# Mutating a nanobody against an ApeI dehydratase-like protein

Our target is an ApeI dehydratase-like domain-containing protein from Pseudonocardiaceae.

Target sequence: MEQSDTTAVARMVVAADDPVFAGHFPDFPIFPGVAVVEFAHRAATATGGLRLAAIESTRFVRPTLPGTTLTVHVTWDDAGRRCAAAVSDADGVVARVKLRYEPC

Starting nanobody, numbered sequentially along the chain: QVQLQESGGGLVMTGGSLRLSCAVSGRDLDLLVIAWFRQAPGKEREFVSGMLWYNGKSYSADSVKDRFTISRDKTKNTVYLQMNSLKPEDTAVYYCAALDTTFSSGPTSPSQYQYWGQGTQVTVSS

The two are predicted to dock like this:
């Protein structure tokens, strides 16, 4: 039996004025791990038709700073219901997330 | 869990130098900001200098950025604060603190830090 993987790739530059940095731009801003999960979710649902049912796991490795380009690789299971997202910057993986979806 | 232990405080003359050390132990250190805060008598704890453990990127408060340097030695799991050209206004208890960046984006507020050392006294005399 051959397993078929569907992959998607998305990129985002972490903007210095992102709302996650509050109403004032702080002098030492850090892009928190939960915002990385949101990016992975948006990449996974870019074509629409799916609703997040669960965040099944998260693993954070290191934080992200403004000006960083993040790349996410999303790999779907055969049923199109679960995905694994690997989020990286130029230096390697910064987070891994497993997400489960259901049709809208 | 993260543990922090400061050392290196003491009495020094105006214009002198002092190096503080913070021994860091625990897991997932690459997720942490390690920072120095200070508290002068009758004042609130204030941010001095902070650093991302994983890559050493740092930021210091404007009042000290020309005189204080934060650094780390990963082989000794230690963060340093080199304090030069000390002034009486620098007299305070200096605290080492750690912040888990999973949930925080603003590492200059003491309320964002989960782990604290015991503090070390720095006294700068005229």
């Amino acid at each position: 039996m051959e397993q078929s993987d569907t992959t998607a790739v998305a990129r985002m530059v972490v903007a210095a004025d992102d709302p996650v940095f509050a109403g004032h731009f702080p002098d030492f801003p850090i892009f928190p791990g939960v915002a990385v999960v949101e990016f992975a979710h948006r990449a996974a649902t870019a074509t629409g038709g799916l609703r997040l049912a669960a965040i099944e796991s998260t693993r954070f490795v290191r934080p992200t700073l403004p000006g960083t380009t993040l790349t996410v690789h999303v790999t779907w299971d055969d049923a199109g219901r679960r995905c694994a997202a690997a989020v990286s910057d130029a230096d390697g993986v910064v987070a891994r997330v497993k997400l489960r979806y259901e049709p809208c | 869990q993260v543990q922090l232990q400061e050392s290196g405080g003491g009495l020094v003359m105006t214009g002198g130098s002092l190096r503080l050390s913070c021994a860091v132990s625990g897991r997932d250190l690459d997720l942490l900001v390690i920072a120095w805060f200070r508290q002068a008598p009758g004042k609130e704890r204030e941010f001095v200098s902070g650093m991302l453990w994983y890559n050493g990127k740092s930021y210091s408060a404007d009042s000290v950025k020309d005189r204080f340097t934060i650094s780390r030695d990963k082989t000794k799991n230690t963060v340093y604060l080199q304090m030069n050209s000390l002034k009486p206004e620098d007299t305070a208890v200096y605290y080492c603190a750690a912040l888990d960046t999973t949930f925080s984006s603003g590492p200059t507020s003491p309320s964002q830090y989960q782990y604290w050392g015991q503090g070390t006294q720095v006294t700068v005399s005229s």

Every structure and binding outcome here is a computational prediction, and none has been measured.

Round 1. We begin with Tyr54→Phe and Gln114→Asp. The binder's Tyr54, in CDR2, rests against the target's Arg62 and Pro63, while Gln114, in CDR3, has no lasting contact. This variant's predicted grip is looser than that of the starting design, our first reference. No reliable pose emerges, so we cannot tell whether the lost hydroxyl or the added charge is responsible.

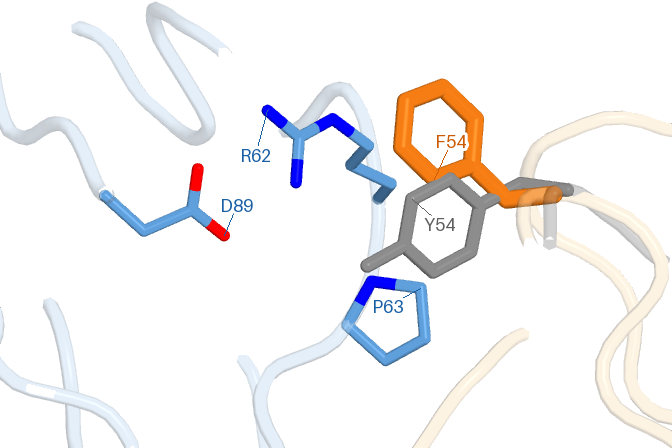
Tyr54→Phe is overlaid on the reference pose near target Arg62 and Pro63, with the old side chain gray, the new one orange and target residues blue. Throughout, dashed lines are the polar contacts of just the one model drawn; the description keeps to bonds found in a majority of the models.

Round 2. Next come Leu52→Phe and Thr101→Phe. Leu52, in CDR2, lies against the target's Phe28, Ile30 and Leu65, and Thr101, in CDR3, against its Ile30 and Pro63. As a variant of the reference, this is predicted to be a much weaker binder. It has no trustworthy pose. Two new rings may crowd the space around target Ile30, although either alone could be the problem.

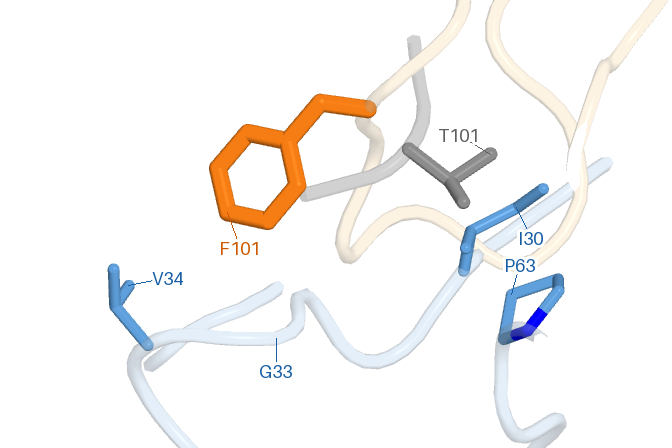
Thr101→Phe is overlaid on the reference pose beside target Ile30, Gly33, Val34 and Pro63.

Round 3. Let's talk about Thr101→Val with Ser104→Asn, both in CDR3. Thr101 sits on the target's Ile30 and Pro63, and Ser104 only grazes its Ile30 and Pro32. The pair hardly changes predicted binding, and we keep the reference. Val101 retains target Ile30, Asn104 finds no steady partner, and a few nearby contacts shift. Valine is about the size of threonine, which may explain the tolerance.

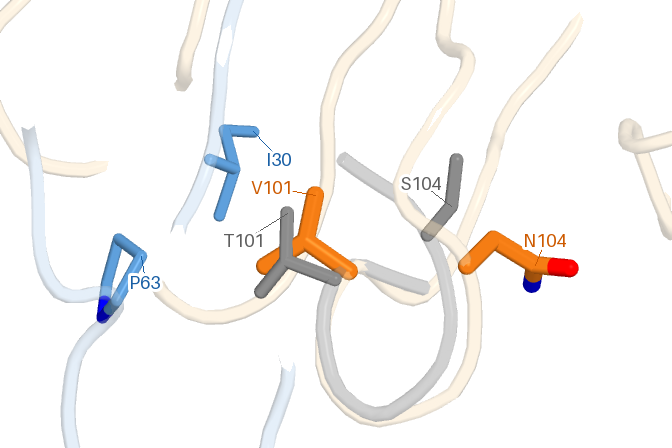
Thr101→Val and Ser104→Asn are shown with target Ile30 and Pro63.

Round 4. Staying in CDR3, we have Thr102→Tyr and Pro107→Gly. Thr102 makes backbone-to-backbone hydrogen bonds with the target's helical Gly33 and Val34 and touches its Phe60. Pro107 leans on target Phe28 and Ile30. On the matter of this pair, predicted binding improves greatly, and both mutations enter the reference. Tyr102 keeps the hydrogen bonds and now packs against all three of those helix and strand residues. Gly107 merely brushes target His24 and Phe25, while the binder's Val33 and Phe47 reach Phe25 too. The ring plausibly fills space that threonine left empty, but this round cannot divide the credit.

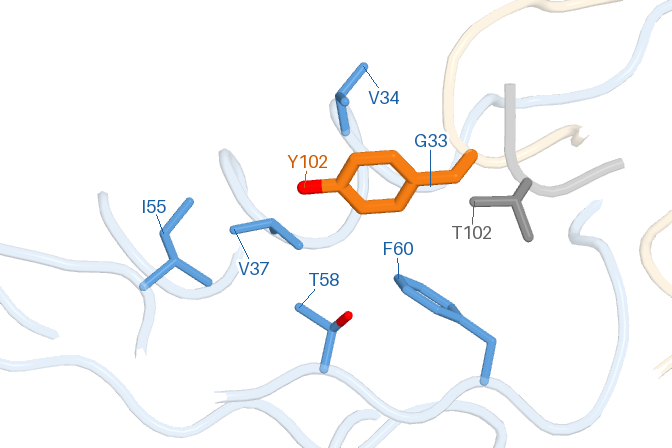
Thr102→Tyr is shown among target Gly33, Val34, Val37 and Phe60.

Round 5. Now take Ser105→Phe and Tyr113→Asp in CDR3. Ser105 hydrogen-bonds to the backbone of target Val20 and Ile30 and touches Phe21, whereas Tyr113 just skims target Phe25. Applied to the reference, these mutations strongly disfavor predicted binding. No dependable pose results. A bulky ring may not fit where serine sat, or the aspartate may unsettle the loop.

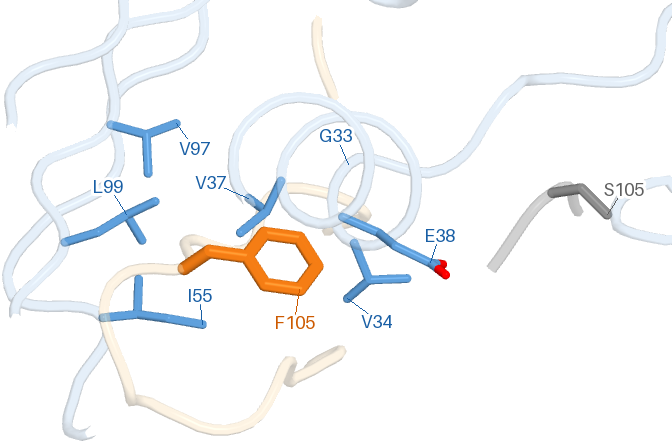
Ser105→Phe is overlaid on the reference pose near target Gly33, Val34, Val37 and Glu38.

Round 6. Leu52→Ser changes a CDR2 residue that now contacts the target's Phe28, Ile30 and Pro63. It is this single mutant we assess, and its predicted binding is weaker than the reference's. Ser52 reaches only Phe28, and the binder's Ser105 loses its hydrogen bond to target Val20. A small polar side chain probably leaves this hydrophobic patch poorly covered.

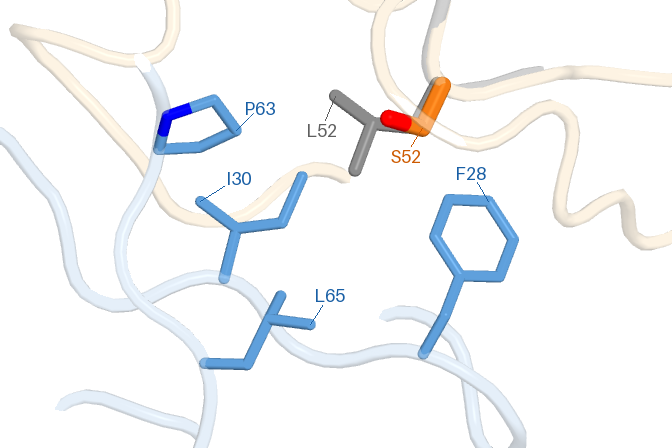
Leu52→Ser is shown with target Phe28, Ile30, Pro63 and Leu65.

Round 7. Here the mutations are Ser104→Tyr and Ser105→Thr. Ser104 is scarcely in contact with target Pro32, and Ser105 has its hydrogen bonds to target Val20 and Ile30 and its contact with Phe21. The variant's modelled grip is tighter than before, so it becomes the reference. Tyr104 spreads over the target's His24, Phe28 and Ile30, while Thr105 gives up serine's bonds and only grazes target Gly23 and His24. The new packing may outweigh the lost bonds, though neither mutation is isolated here.

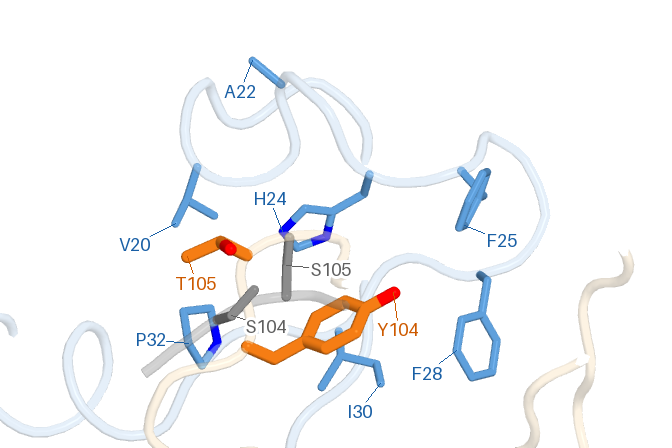
Ser104→Tyr and Ser105→Thr are shown near target Val20, His24, Phe28 and Ile30.

Round 8. Consider Tyr102→Leu. The tyrosine is bonded to the backbone of target Gly33 and Val34 and nestles against both, as well as Phe60. As a variant of the reference, this is expected to be a far weaker binder. Yet leucine keeps the same bonds and partners, so the contacts do not explain the drop. Perhaps a flat ring fills the site better than a branched chain.

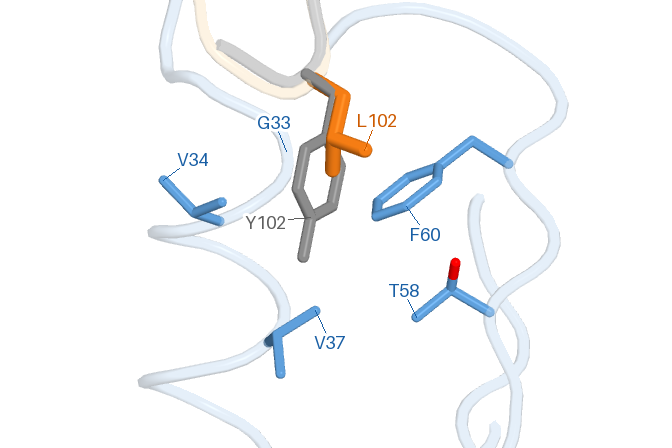
Tyr102→Leu is shown with target Gly33, Val34, Val37 and Phe60.

Round 9. Let's talk about Tyr104→Leu with Thr108→Ile. Tyr104 covers the target's His24, Phe28 and Ile30, and Thr108, also in CDR3, touches its Phe25. The pair hurts predicted binding. Leu104 holds Ile30 and His24, adding a backbone hydrogen bond to the latter, and Ile108 stays on Phe25. However, both Leu104 and the binder's Val33 lose target Phe28. Poorer coverage of that ring is a possible cause, with the blame unassigned between the mutations.

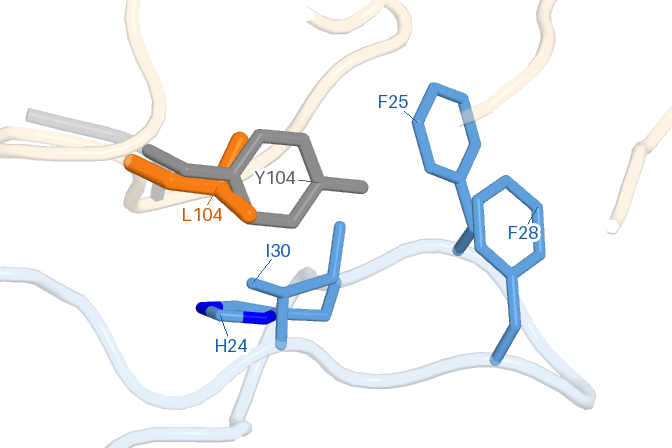
Tyr104→Leu is shown beside target His24, Phe25, Phe28 and Ile30.

Round 10. Gly107→Pro restores the starting residue where glycine now has no steady contact. On the matter of this reversal, computed binding improves, and we carry it forward. Pro107 settles against target Phe25 and Phe28. The binder's Tyr59 gains target Asp27 and Thr105 gains His24, although Leu52 lets go of Phe28 and Tyr104 of His24. Proline likely helps by stiffening the loop and offering a nonpolar ring to the aromatics. In hindsight, this points to Tyr102 as the source of the gain in round 4.

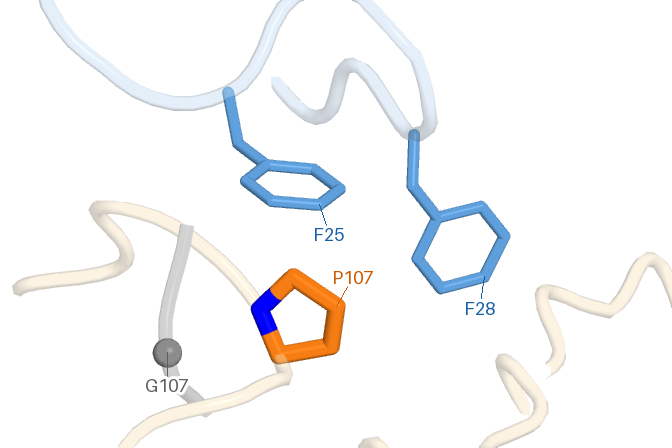
Gly107→Pro is shown against target Phe25 and Phe28.

Round 11. We turn to Phe103→Val, at a CDR3 residue that rests on target Val34. Applied to the reference, it disfavors predicted binding. Val103 only skims the target's Pro32 and Val34, and its neighbor Tyr102 loses contact with target Val37. The larger ring seems both to cover the helix and to help seat the tyrosine.

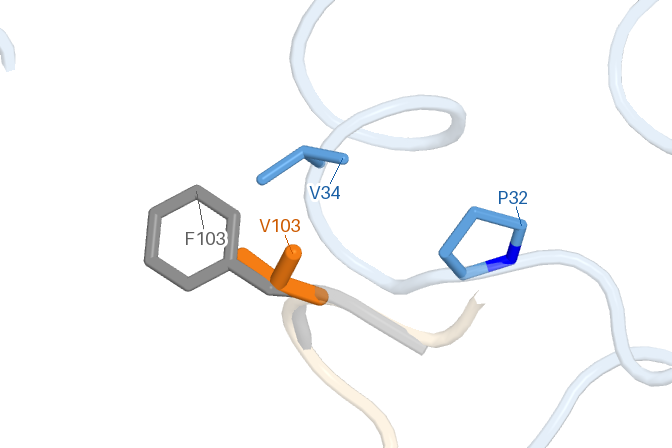
Phe103→Val is shown with target Pro32 and Val34.

Round 12. This round pairs Ser58→Ile with Tyr102→Arg. Ser58, in CDR2, lightly brushes target Phe28. Tyr102 has its backbone bonds and packs against the target's Gly33, Val34, Val37 and Phe60. It is the double mutant we assess, and its predicted binding is far weaker than the reference's. The pose shifts: Ile58 has no steady partner, Arg102 only grazes target Phe60 and Val61, and both it and Thr101 lose their backbone bonds to the helix. The binder's Tyr54 and Phe47 gain contacts, evidently too little to compensate. A charged side chain probably suits this nonpolar site poorly.

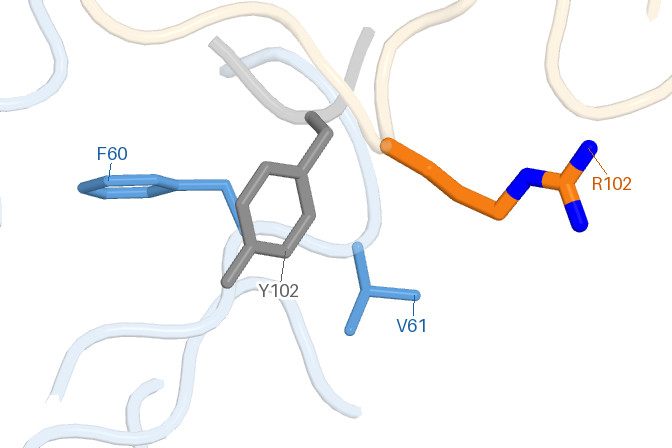
Tyr102→Arg is shown near target Phe60 and Val61, with the earlier binder overlaid on the new pose.

Round 13. Now Ser58→Thr accompanies Tyr102→Arg, starting from the same light touch on target Phe28 and the same hold on the helix and Phe60. The variant's predicted grip is much looser than before. Thr58 makes no lasting contact. Arg102 keeps a backbone bond to target Gly33 and packing on Phe60 but loses Val34 and Val37, and the binder's Thr101 loses its bond to Gly33. Arginine is common to both large drops, making it the likely cause, though it is never tested alone.

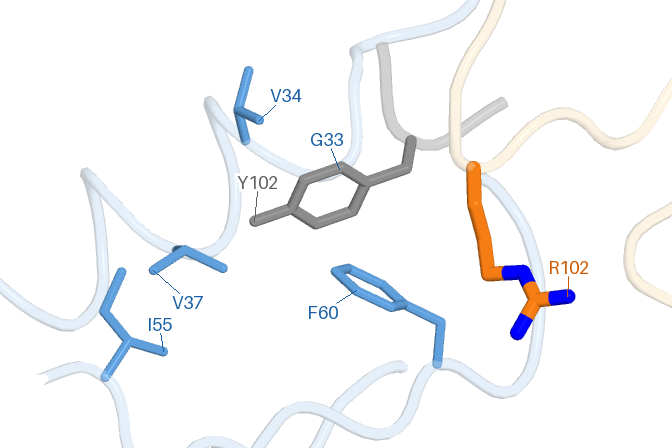
Tyr102→Arg is shown with target Gly33, Val34, Val37 and Phe60.

Round 14. Over in CDR1, Asp30→Asn alters a binder residue that just reaches the target's Val61 and Pro63. As a variant of the reference, it is predicted to be about equally effective, and it is not adopted. Asparagine makes the same glancing contacts, suggesting that the charge matters little at this edge.

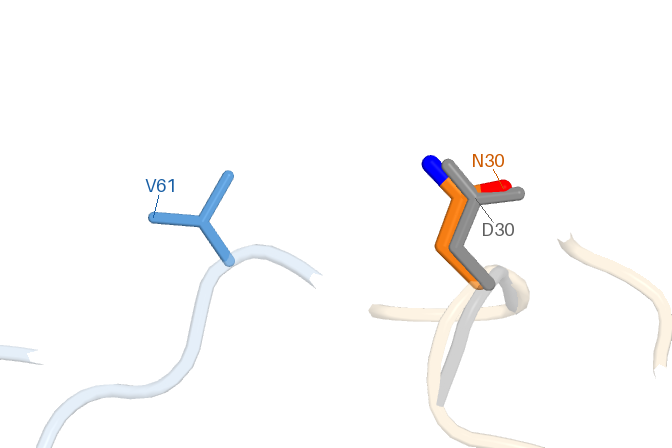
Asp30→Asn is shown beside target Val61.

Round 15. Let's talk about Gly50→Glu and Tyr59→Met in CDR2. Gly50 sits just within reach of target Phe28, and Tyr59 lies across the target's Phe25, Asp27 and Phe28. Together they badly hurt predicted binding. No pose can be trusted, so we can only speculate that glutamate brings bulk and charge too near a hydrophobic patch, or that methionine cannot replace the ring.

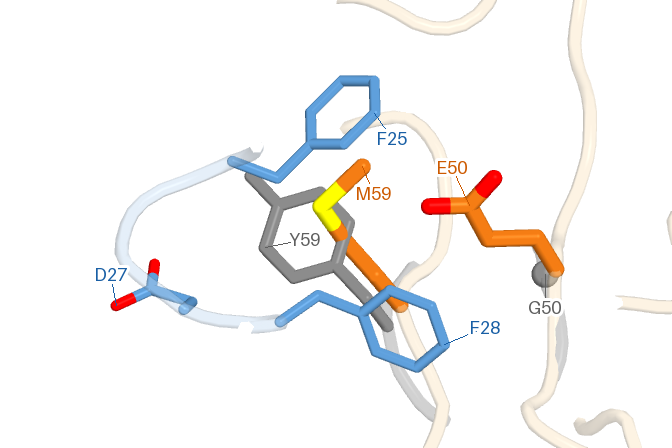
Gly50→Glu and Tyr59→Met are shown with target Phe25, Asp27 and Phe28.

Round 16. Tyr102→Trp enlarges the ring that sits against target Gly33, Val34, Val37 and Phe60. On the matter of this mutation, predicted binding suffers. Tryptophan keeps those partners and the backbone bonds and also reaches target Thr58, while the binder's Asp28 gains a salt bridge to target Arg59. The added contacts do not explain the loss. The larger ring may simply fit less comfortably.

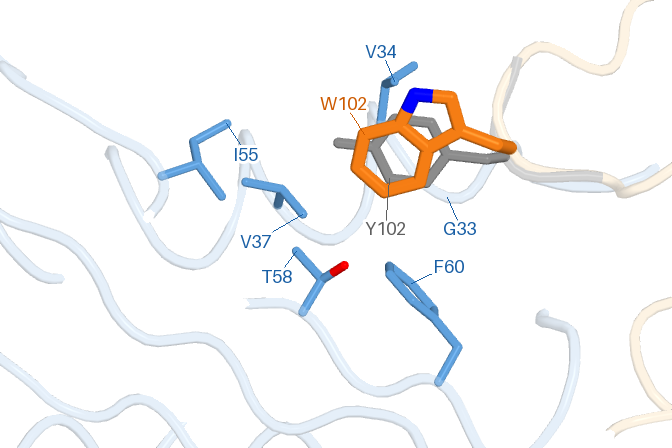
Tyr102→Trp is shown among target Gly33, Val34, Val37, Thr58 and Phe60.

Round 17. Ser58→Asn revisits the binder residue that brushes target Phe28. Applied to the reference, it is roughly neutral for predicted binding, and serine stays. Asparagine touches Phe28 just as lightly, consistent with a peripheral position.

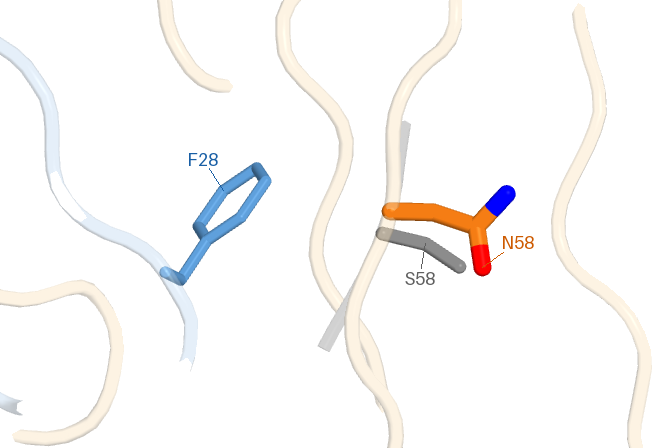
Ser58→Asn is shown next to target Phe28.

Round 18. We return to Tyr102→Leu, now with Pro107 present and the tyrosine touching target Val37 as well as Gly33, Val34 and Phe60. It is this version we assess, and its computed binding is far weaker than the reference's. Leu102 keeps the backbone bonds but misses Val37, while the binder's Tyr104 picks up target Pro29. Since leucine also fared badly in round 8 without that lost contact, overall shape is a likelier explanation than Val37 alone.

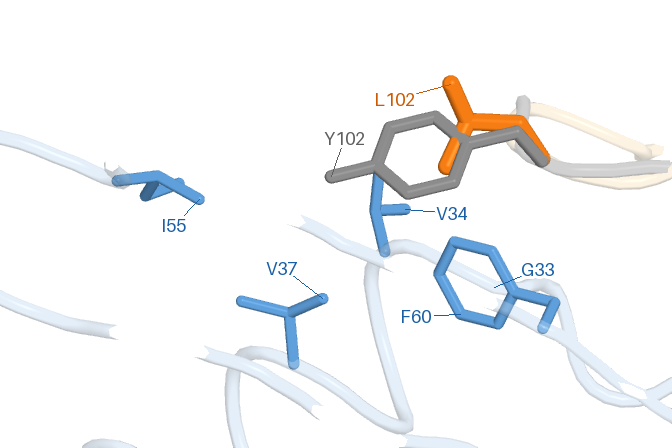
Tyr102→Leu is shown with target Gly33, Val34, Val37, Ile55 and Phe60.

The best design overall is the reference from round 10, carrying Thr102→Tyr, Ser104→Tyr and Ser105→Thr. It is predicted to bind far better than the starting nanobody, with a confidently modelled interface.

Final sequence: QVQLQESGGGLVMTGGSLRLSCAVSGRDLDLLVIAWFRQAPGKEREFVSGMLWYNGKSYSADSVKDRFTISRDKTKNTVYLQMNSLKPEDTAVYYCAALDTYFYTGPTSPSQYQYWGQGTQVTVSS

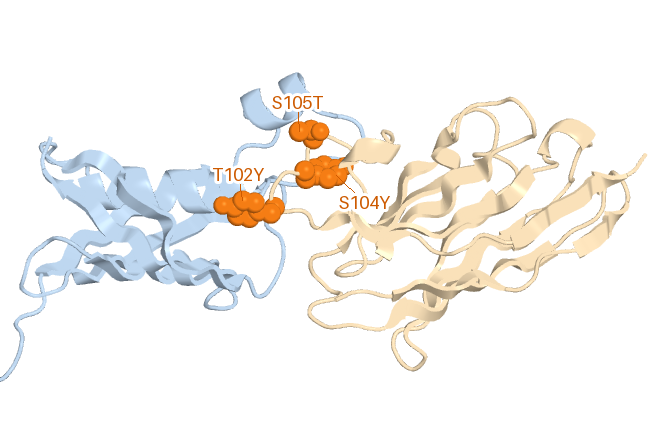
The whole final complex shows the target in pale blue and the binder in pale orange, with side chains that differ from the start as orange spheres.

So what does this target want? The predictions favor a CDR3 whose backbone at positions 101 and 102 hydrogen-bonds to the target helix at Gly33 and Val34, with tyrosine at 102 filling the space beside target Val37 and Phe60. Those bonds alone seem insufficient, since leucine and tryptophan keep them and still fare worse. Next door, phenylalanine at 103 is preferred to valine for covering target Val34.

The predictions also favor ring-shaped and nonpolar side chains over the target stretch from His24 to Ile30: proline at binder position 107, leucine at 52, and the pairing of Tyr104 with Thr105. The binder's Tyr59 and Thr108 add to this coverage, while its Leu31 and Tyr54 cover target Phe60 through Pro63, though none of these four is tested alone. Binder positions 30 and 58 tolerate asparagine without a predicted gain.

What the predictions discourage is shrinking the binder's side chains at 52, 103 or 107, or trading Tyr102 for something aliphatic, larger or, probably, charged. On the weaker evidence of paired mutations, they also caution against phenylalanine at 52, 101 or 105 and glutamate at 50.